# Tuning a nanobody against an Elusimicrobiota RNA-binding protein

The target, an RNA-binding protein from unclassified Elusimicrobiota, possibly a single domain: MLTPAKDIVKKLLAQYGINNETYALYDVWNKELGKIAKKARMIGKTGGTILVHVDNPIYKQELTIRKKEFIKKINDHFGRRIVDDIKIVKKETSAEK

The starting nanobody: QVQLVESGGGSVQAGGSLRLSCAASGRTSSIYLMAWFRQAPGKERENVAVISWSDGSTYYAESVKGRFTISRDNAKNTVYLQMNSLKPEDTAVYYCAAVRRKFDFVVTEELYDYWGQGTQVTVSS

Backbone model:
Amino acid sequence: MLTPAKDIVKKLLAQYGINNETYALYDVWNKELGKIAKKARMIGKTGGTILVHVDNPIYKQELTIRKKEFIKKINDHFGRRIVDDIKIVKKETSAEK
Amino acid sequence: QVQLVESGGGSVQAGGSLRLSCAASGRTSSIYLMAWFRQAPGKERENVAVISWSDGSTYYAESVKGRFTISRDNAKNTVYLQMNSLKPEDTAVYYCAAVRRKFDFVVTEELYDYWGQGTQVTVSS
């Protein structure tokens, strides 16, 4: 049986005809990572790897250390393995482009 | 090589609509995602919408969700941005972009490989 939070997300996606897990993943990211989600913004996903920008070295370290914990929390919400890794991507400044 | 050409920009009063087009040419079979970005004066360029080339899945920035629609014409290799209920804060240069790598989605500009030159959208109150 799905958990209440998983049931709600699945129902909303089905109700609005969203074919993309992206909105559900953003919801789970924000709910499960708490304050870290505010400082570590999900910017993309390729295969099982979430790509993240992190503005603060403290949260970069915390995310790196707790990576497996967060992956487990996300996959538990989906009831299957949709994430294998979280990769921190360097942010380019607009002045260098 | 892929070239992207935007069109459809212009001036409109608040509450109005505009439709932007982005025609892709060249090695278009290698494109996985296309997106619209925008840059308002004095602000960083930001993602507006993304569309998957393969299955048509879409993503929208929260600020435009429900007002803007990204779509694709498979026969013309063209992506559209239908912008309804326009507000002065939507004033920006709008850029079409494409990525060759296989991503489910990407909303950060540095991962996009090809860019158009931009088209100005001005919304007056």

The site combines a helical patch (Thr22, Tyr23, Tyr26) with a strand running from Met42 to Thr46. The binder's CDR2 loop meets the patch, while CDR3 follows the strand, pairing backbones with target Ile43 and Lys45.

Every structure and outcome here is a computed prediction, and none comes from an assay. Numbering is sequential along each chain. All substitutions are in the binder, and each mutant is compared with the parent, the best design so far.

## Mutant 1

Is Ser57 to Tyr positive, negative or neutral for affinity? Negative, the prediction says. In CDR2, the small serine rests against target Asn20. With tyrosine, no reliable pose emerges, perhaps because the ring does not fit this arrangement. The parent stays.

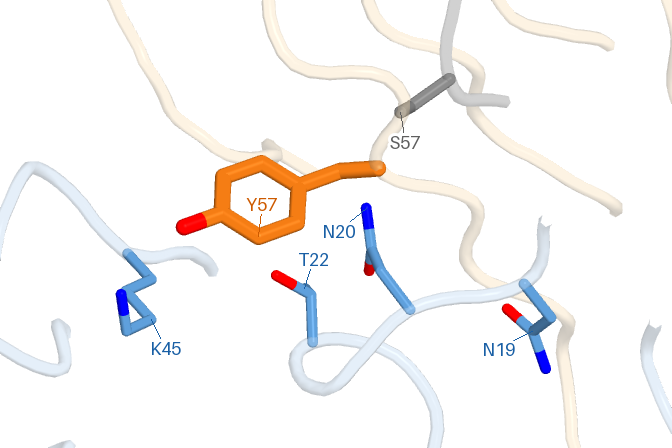
Ser57 to Tyr near target Asn19, Asn20 and Thr22, with the old side chain gray, the new one orange and target residues blue. Dashes in these pictures mark polar contacts in a single prediction; the discussion ignores those that don't recur across predictions.

## Mutant 2

Do Ser57 to Tyr, Phe105 to Trp and Thr108 to Ala make a stronger, weaker or unchanged binder? Stronger, as modelled, and this becomes the parent.

The pose shifts, and Tyr57 lies against target Ile18. In CDR3, Trp105 keeps phenylalanine's contacts with target Thr22, Tyr26, Gly44 and Lys45, trading Met42 for Ile43. Ala108 touches Ile43 as threonine did, and binder Asp104 gains a hydrogen bond to the target's Gly47 backbone. The broader indole may bridge helix and strand better, but no single substitution can take the credit.

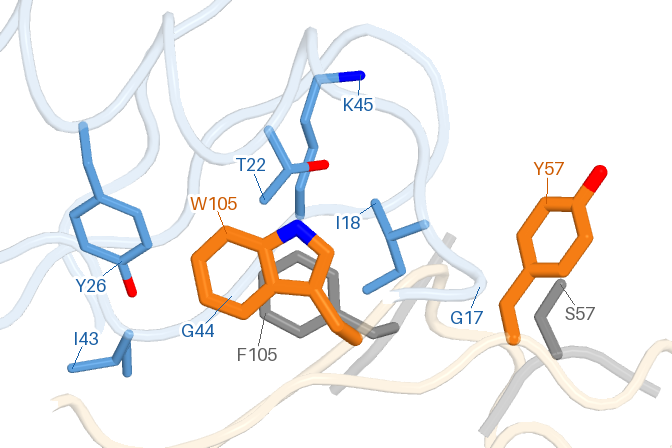
Phe105 to Trp and Ser57 to Tyr, with target Ile18, Thr22, Tyr26 and Ile43 to Lys45.

## Mutant 3

Would Thr58 to Met, Asp104 to Trp and Ala108 to Val hurt binding? Yes, they are predicted to hurt badly, leaving no dependable pose. Thr58 only grazes the target, and Ala108 sits against its Ile43. Asp104 has more to lose: a salt bridge to target Lys45 and the bond to Gly47. Tryptophan's lack of a carboxylate is a plausible cause.

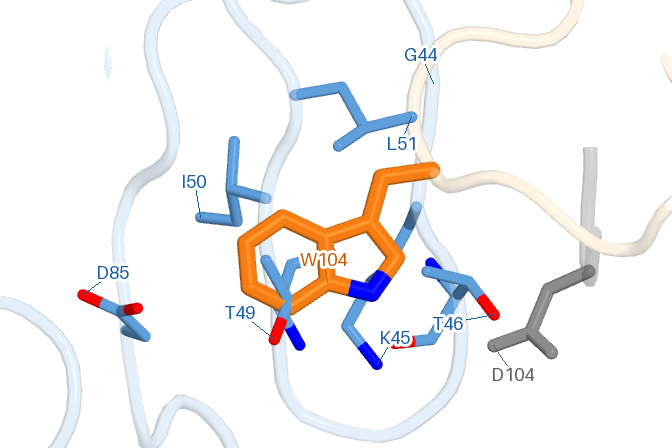
Asp104 to Trp, laid onto the parent's pose, near target Lys45, Thr46 and Leu51.

## Mutant 4

How do Tyr57 to Thr, Phe103 to Asp and Trp105 to Tyr change affinity? They probably lower it sharply, and the complex has no convincing pose. The mutant shrinks the side chains touching target Ile18 and Tyr26, and puts a charge where Phe103 meets hydrophobic target Leu51. Any of these could be costly.

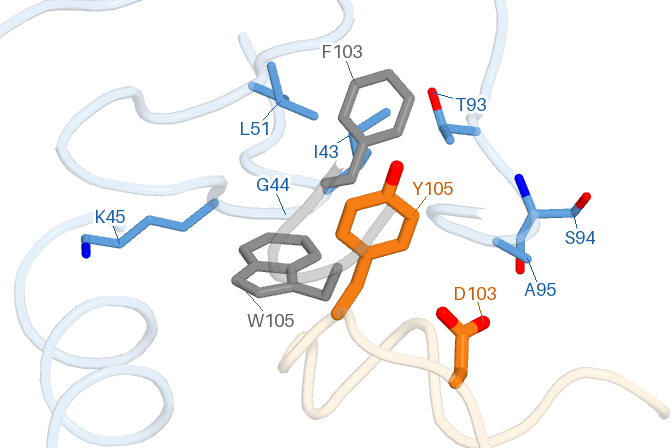
Trp105 to Tyr and Phe103 to Asp, with target Ile43 to Lys45 and Leu51.

## Mutant 5

Are Val99 to Thr, Arg101 to Lys and Val107 to Ile positive, negative or neutral for affinity? Positive, most likely, and all three carry forward. CDR3 positions 99 and 101 make no lasting target contact before or after. Ile107 keeps valine's backbone bond and packing with target Ile43. Its extra carbon may suit that hydrophobic neighbor, but the contacts do not explain the gain.

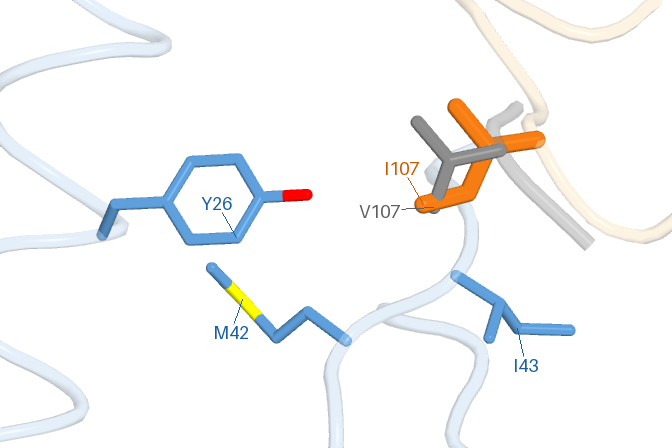
Val107 to Ile beside target Tyr26, Met42 and Ile43.

## Mutant 6

Do Tyr57 to His and Trp105 to Val strengthen binding, weaken it or leave it alone? They are expected to weaken it greatly, with no trustworthy pose. In this parent, Tyr57 touches target Asn19, while Trp105 reaches from Thr22 and Tyr26 across to the strand. Valine is probably too short for that span, though histidine may share the blame.

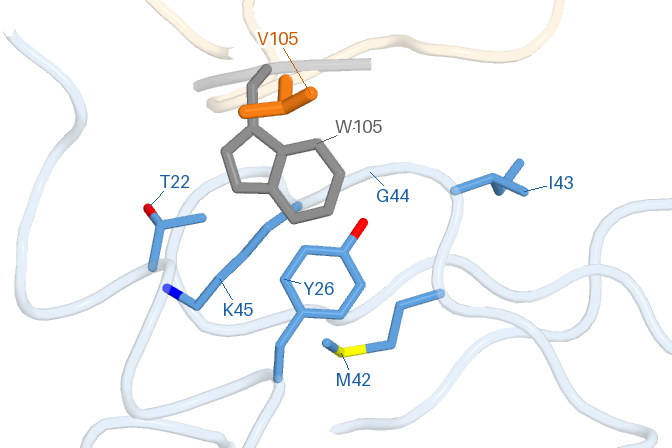
Trp105 to Val, laid onto the parent's pose, among target Thr22, Tyr26 and Met42 to Lys45.

## Mutant 7

Would Thr58 to His, Asp104 to Tyr and Trp105 to Gln hurt binding? Yes, severely in the prediction, which finds no clear pose. Thr58 merely brushes target Gly17 and Asn19. The likelier losses are the charge facing target Lys45 and the large ring beside Tyr26, for which flexible, polar glutamine seems a poor replacement.

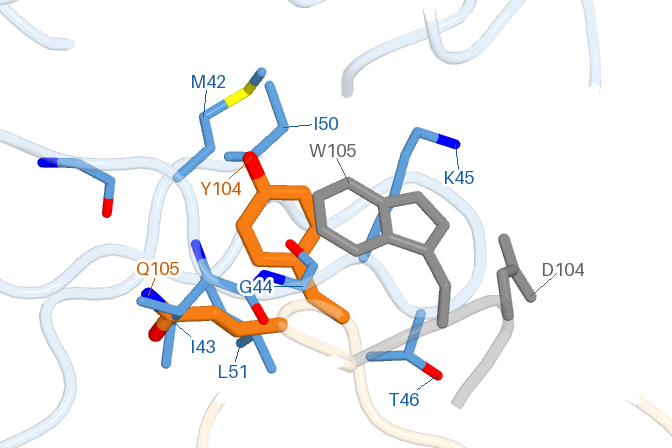
Trp105 to Gln and Asp104 to Tyr, laid onto the parent's pose, along target Met42 to Thr46.

## Mutant 8

How does Thr58 to Tyr change affinity? It probably leaves it about the same. Where threonine hardly reaches the target, Tyr58 packs against Asn19 and hydrogen-bonds to it through the binder's backbone. Neighboring Tyr57 also picks up target Ile18. Extra contacts at this edge evidently need not bring a predicted gain, and Thr58 stays.

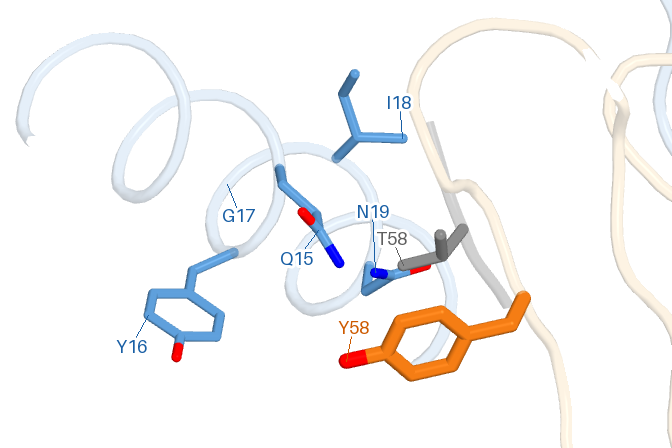
Thr58 to Tyr beside target Gln15 to Asn19.

## Mutant 9

Are Asp104 to Asn and Trp105 to Tyr positive, negative or neutral for affinity? Strongly negative, by prediction, with no settled pose. Both look conservative. Yet asparagine cannot form a salt bridge with target Lys45, and tyrosine offers less surface between target Tyr26 and the strand. Their effects cannot be separated here.

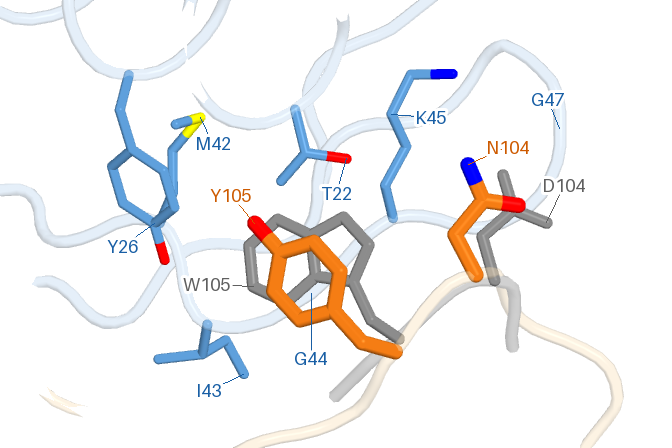
Trp105 to Tyr and Asp104 to Asn, laid onto the parent's pose, near target Tyr26, Lys45 and Gly47.

## Mutant 10

Do Trp105 to Phe, Val106 to Ile and Ala108 to Tyr give a stronger, weaker or unchanged binder? A far weaker one is predicted, without a credible pose. The central ring shrinks, while the residues against target Gly44 and Ile43 grow. Added bulk so near the strand may disturb backbone pairing.

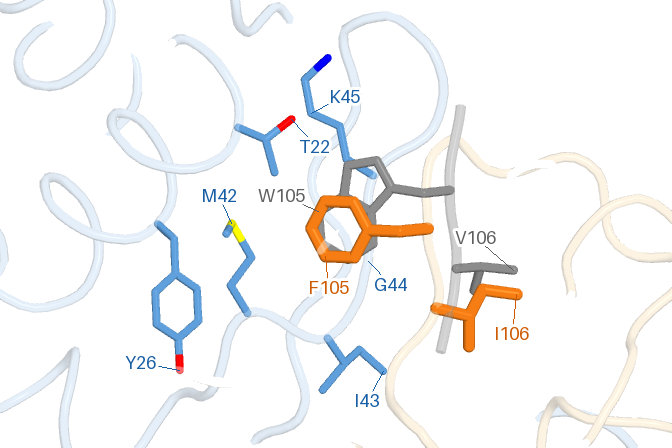
Trp105 to Phe and Val106 to Ile, with target Thr22, Tyr26 and Met42 to Lys45.

## Mutant 11

Would Tyr59 to Trp, Asp104 to Thr and Trp105 to Tyr hurt binding? Yes, a large loss is expected, and the pose becomes uncertain. Binder Tyr59 and Trp105 both lean on target Tyr26. Enlarging one ring apparently fails to make up for shrinking the other and removing the charge opposite target Lys45.

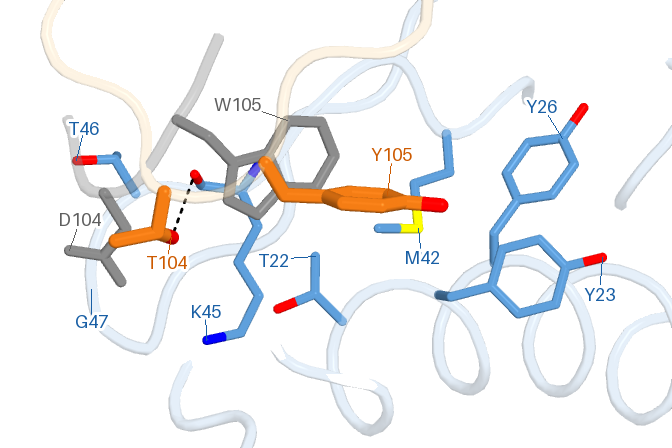
Trp105 to Tyr and Asp104 to Thr, with target Tyr26, Lys45 and Gly47.

## Mutant 12

How does Glu110 to Ile change affinity? It probably lowers it a great deal. This CDR3 glutamate hydrogen-bonds to target His53 and touches Glu92. Isoleucine keeps only the Glu92 contact. Binder Thr58 gains target Gly17, but Tyr59 and Trp105 lose Tyr26, and Ala108 loses Ile43. The polar bond may therefore help seat the wider interface.

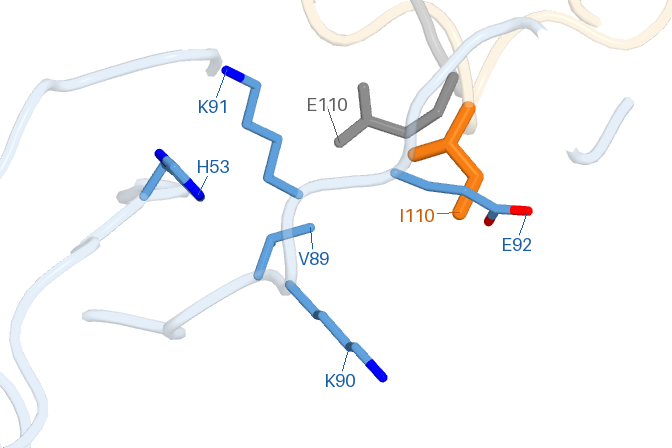
Glu110 to Ile near target His53 and Val89 to Glu92.

## Mutant 13

Are Asp104 to Leu and Val106 to Tyr positive, negative or neutral for affinity? Very negative, most likely, and no pose is convincing. Leucine's side chain can bond with neither target Lys45 nor Gly47, and tyrosine may crowd Gly44, where valine fits. Even with Trp105 intact, this stretch seems intolerant of such changes.

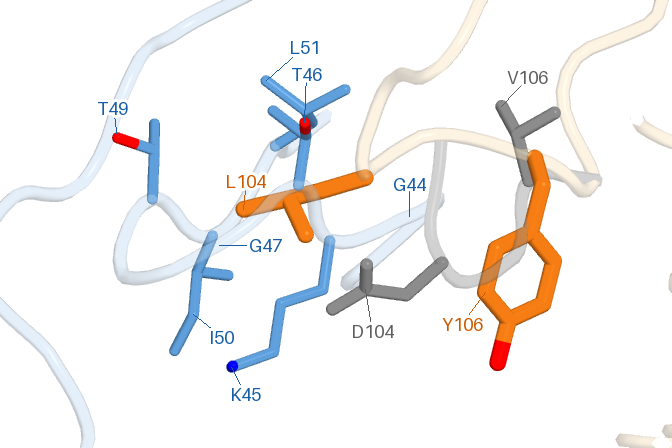
Asp104 to Leu and Val106 to Tyr, laid onto the parent's pose, along target Gly44 to Gly47.

## Mutant 14

Does Leu111 to Phe make a stronger, weaker or unchanged binder? Stronger, as computed, and it becomes the parent. Late in CDR3, leucine only skims target Ile43. Phenylalanine packs against target Val89, and binder Val106 gains contact with Ile43. The longer, flat side chain seems to reach hydrophobic surface that leucine leaves unused.

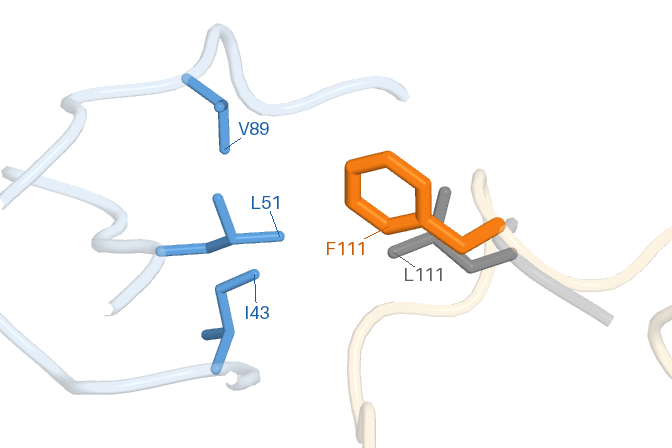
Leu111 to Phe with target Ile43, Leu51 and Val89.

## Mutant 15

Would Trp105 to Phe, Ala108 to Thr and Phe111 to Leu hurt binding? Yes, they are predicted to hurt greatly, with no reliable pose. All three restore starting residues. Position 105 loses the indole, which in this parent also hydrogen-bonds to target Thr22. Position 108 grows beside target Ile43, and 111 gives up the ring against Val89. As in mutant 1, this trio fares poorly alongside Tyr57.

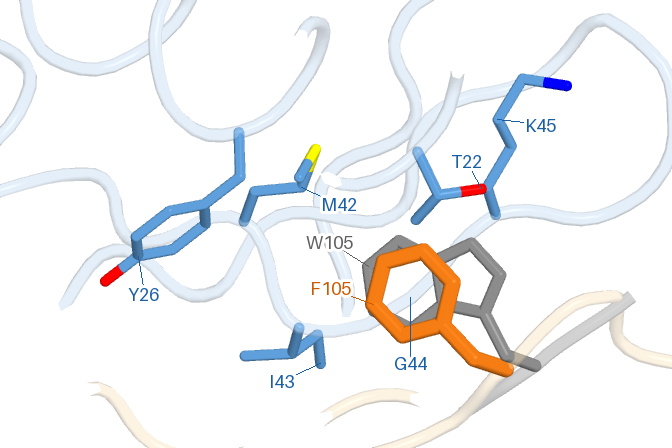
Trp105 to Phe among target Thr22, Tyr26 and Met42 to Lys45.

## Mutant 16

How does Ala108 to Pro change affinity? It probably lowers it steeply. Proline keeps alanine's contact with target Ile43 and adds His53. However, binder Val106 loses target Ile43 and Gly44, and Tyr59 loses Tyr23. Proline's rigid backbone may bend the loop where it needs to follow the strand.

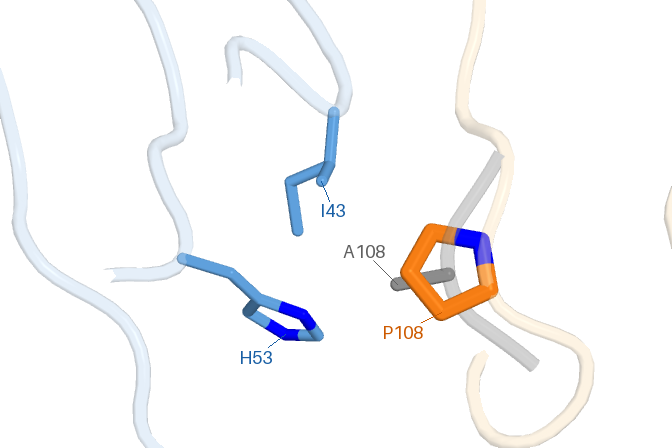
Ala108 to Pro beside target Ile43 and His53.

## Mutant 17

Are Ser52 to Arg and Tyr59 to Val positive, negative or neutral for affinity? Positive, by prediction, and both carry forward. Neither residue at CDR2 position 52 holds a target contact. Tyr59 touches target Thr22, Tyr23 and Tyr26, whereas valine keeps only Thr22. Binder Tyr57 leaves target Asn19 and now packs on Asn20 and hydrogen-bonds to Thr22. A smaller neighbor may let CDR2 settle better, though arginine could also contribute.

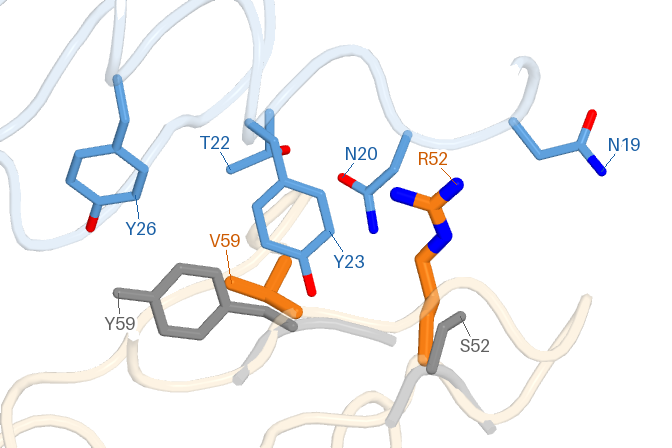
Tyr59 to Val and Ser52 to Arg, with target Asn20, Thr22, Tyr23 and Tyr26.

## Mutant 18

Does Ile107 to Gly give a stronger, weaker or unchanged binder? A much weaker one is expected, with no dependable pose. Glycine could in principle keep the backbone bond to target Ile43, but it removes side-chain packing and loosens the chain. Valine and isoleucine both support a pose, suggesting that a branched hydrophobic residue steadies the pairing.

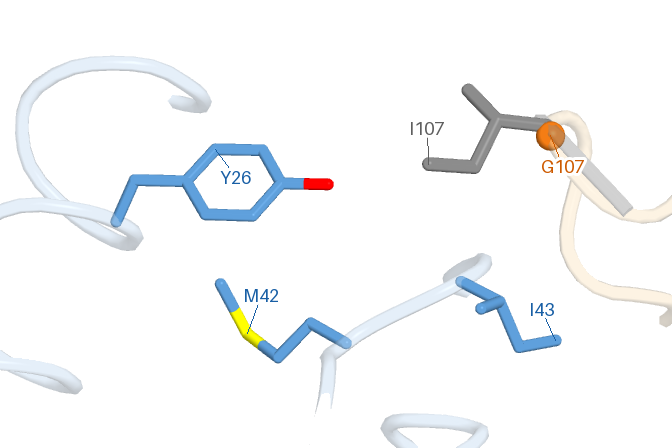
Ile107 to Gly, laid onto the parent's pose, near target Tyr26, Met42 and Ile43.

## Mutant 19

Would Tyr57 to Phe and Trp105 to Tyr hurt binding? Yes, heavily in the prediction, and no clear pose remains. Both parent residues hydrogen-bond to target Thr22. Phenylalanine lacks the hydroxyl, and tyrosine cannot place a donor where the indole does, so both links may be lost together.

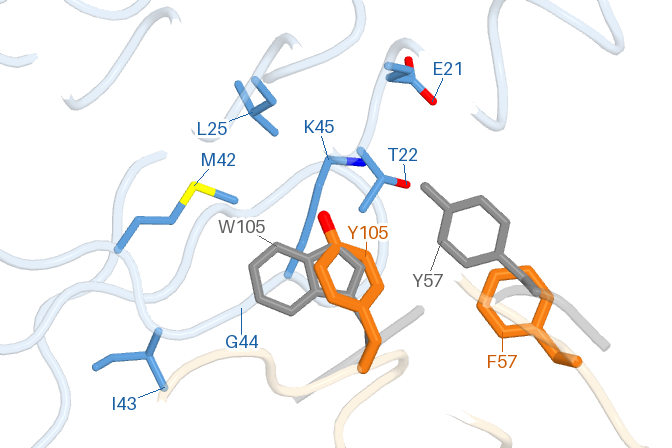
Trp105 to Tyr and Tyr57 to Phe, with target Thr22 and Met42 to Lys45.

## What this target wants

Mutant 17 is the best design overall, with a confidently modelled interface and predicted binding far better than the start's.

Its sequence: QVQLVESGGGSVQAGGSLRLSCAASGRTSSIYLMAWFRQAPGKERENVAVIRWSDGYTVYAESVKGRFTISRDNAKNTVYLQMNSLKPEDTAVYYCAATRKKFDWVIAEEFYDYWGQGTQVTVSS

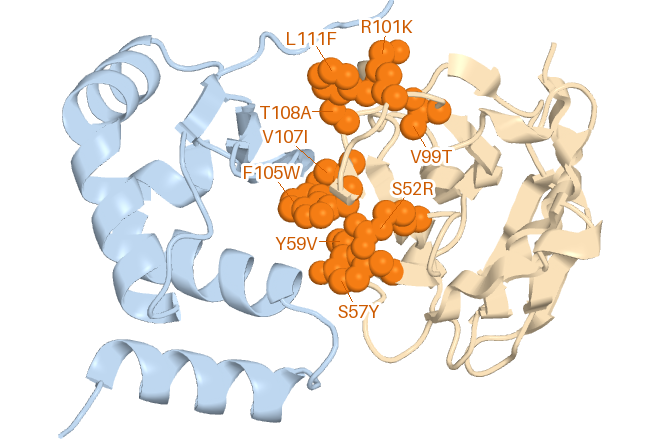
The final complex, with the target pale blue, the binder pale orange and side chains that differ from the start as orange spheres.

The predictions favor a CDR3 that pairs with the target strand, through binder positions 104 and 105 at Lys45 and position 107 at Ile43. They favor tryptophan at 105, spanning helix and strand, and aspartate at 104, bonding to target Gly47, although its salt bridge is absent from the final model. Every mutant replacing either residue fares far worse, but each also carries other substitutions.

Single substitutions support a branched hydrophobic residue at 107, glutamate at 110 for target His53, and phenylalanine at 111 for Val89. The best design also keeps Phe103 against target Leu51 and compact residues at 106 and 108. In CDR2, it sets Tyr57 and a small Val59 against target Thr22, though Tyr57 alone is unfavorable in the starting design.

The predictions argue against glycine at 107, proline at 108, isoleucine at 110 and, less directly, smaller side chains at 105 or loss of the carboxylate at 104. A new contact counts for little if it unsettles those along the strand.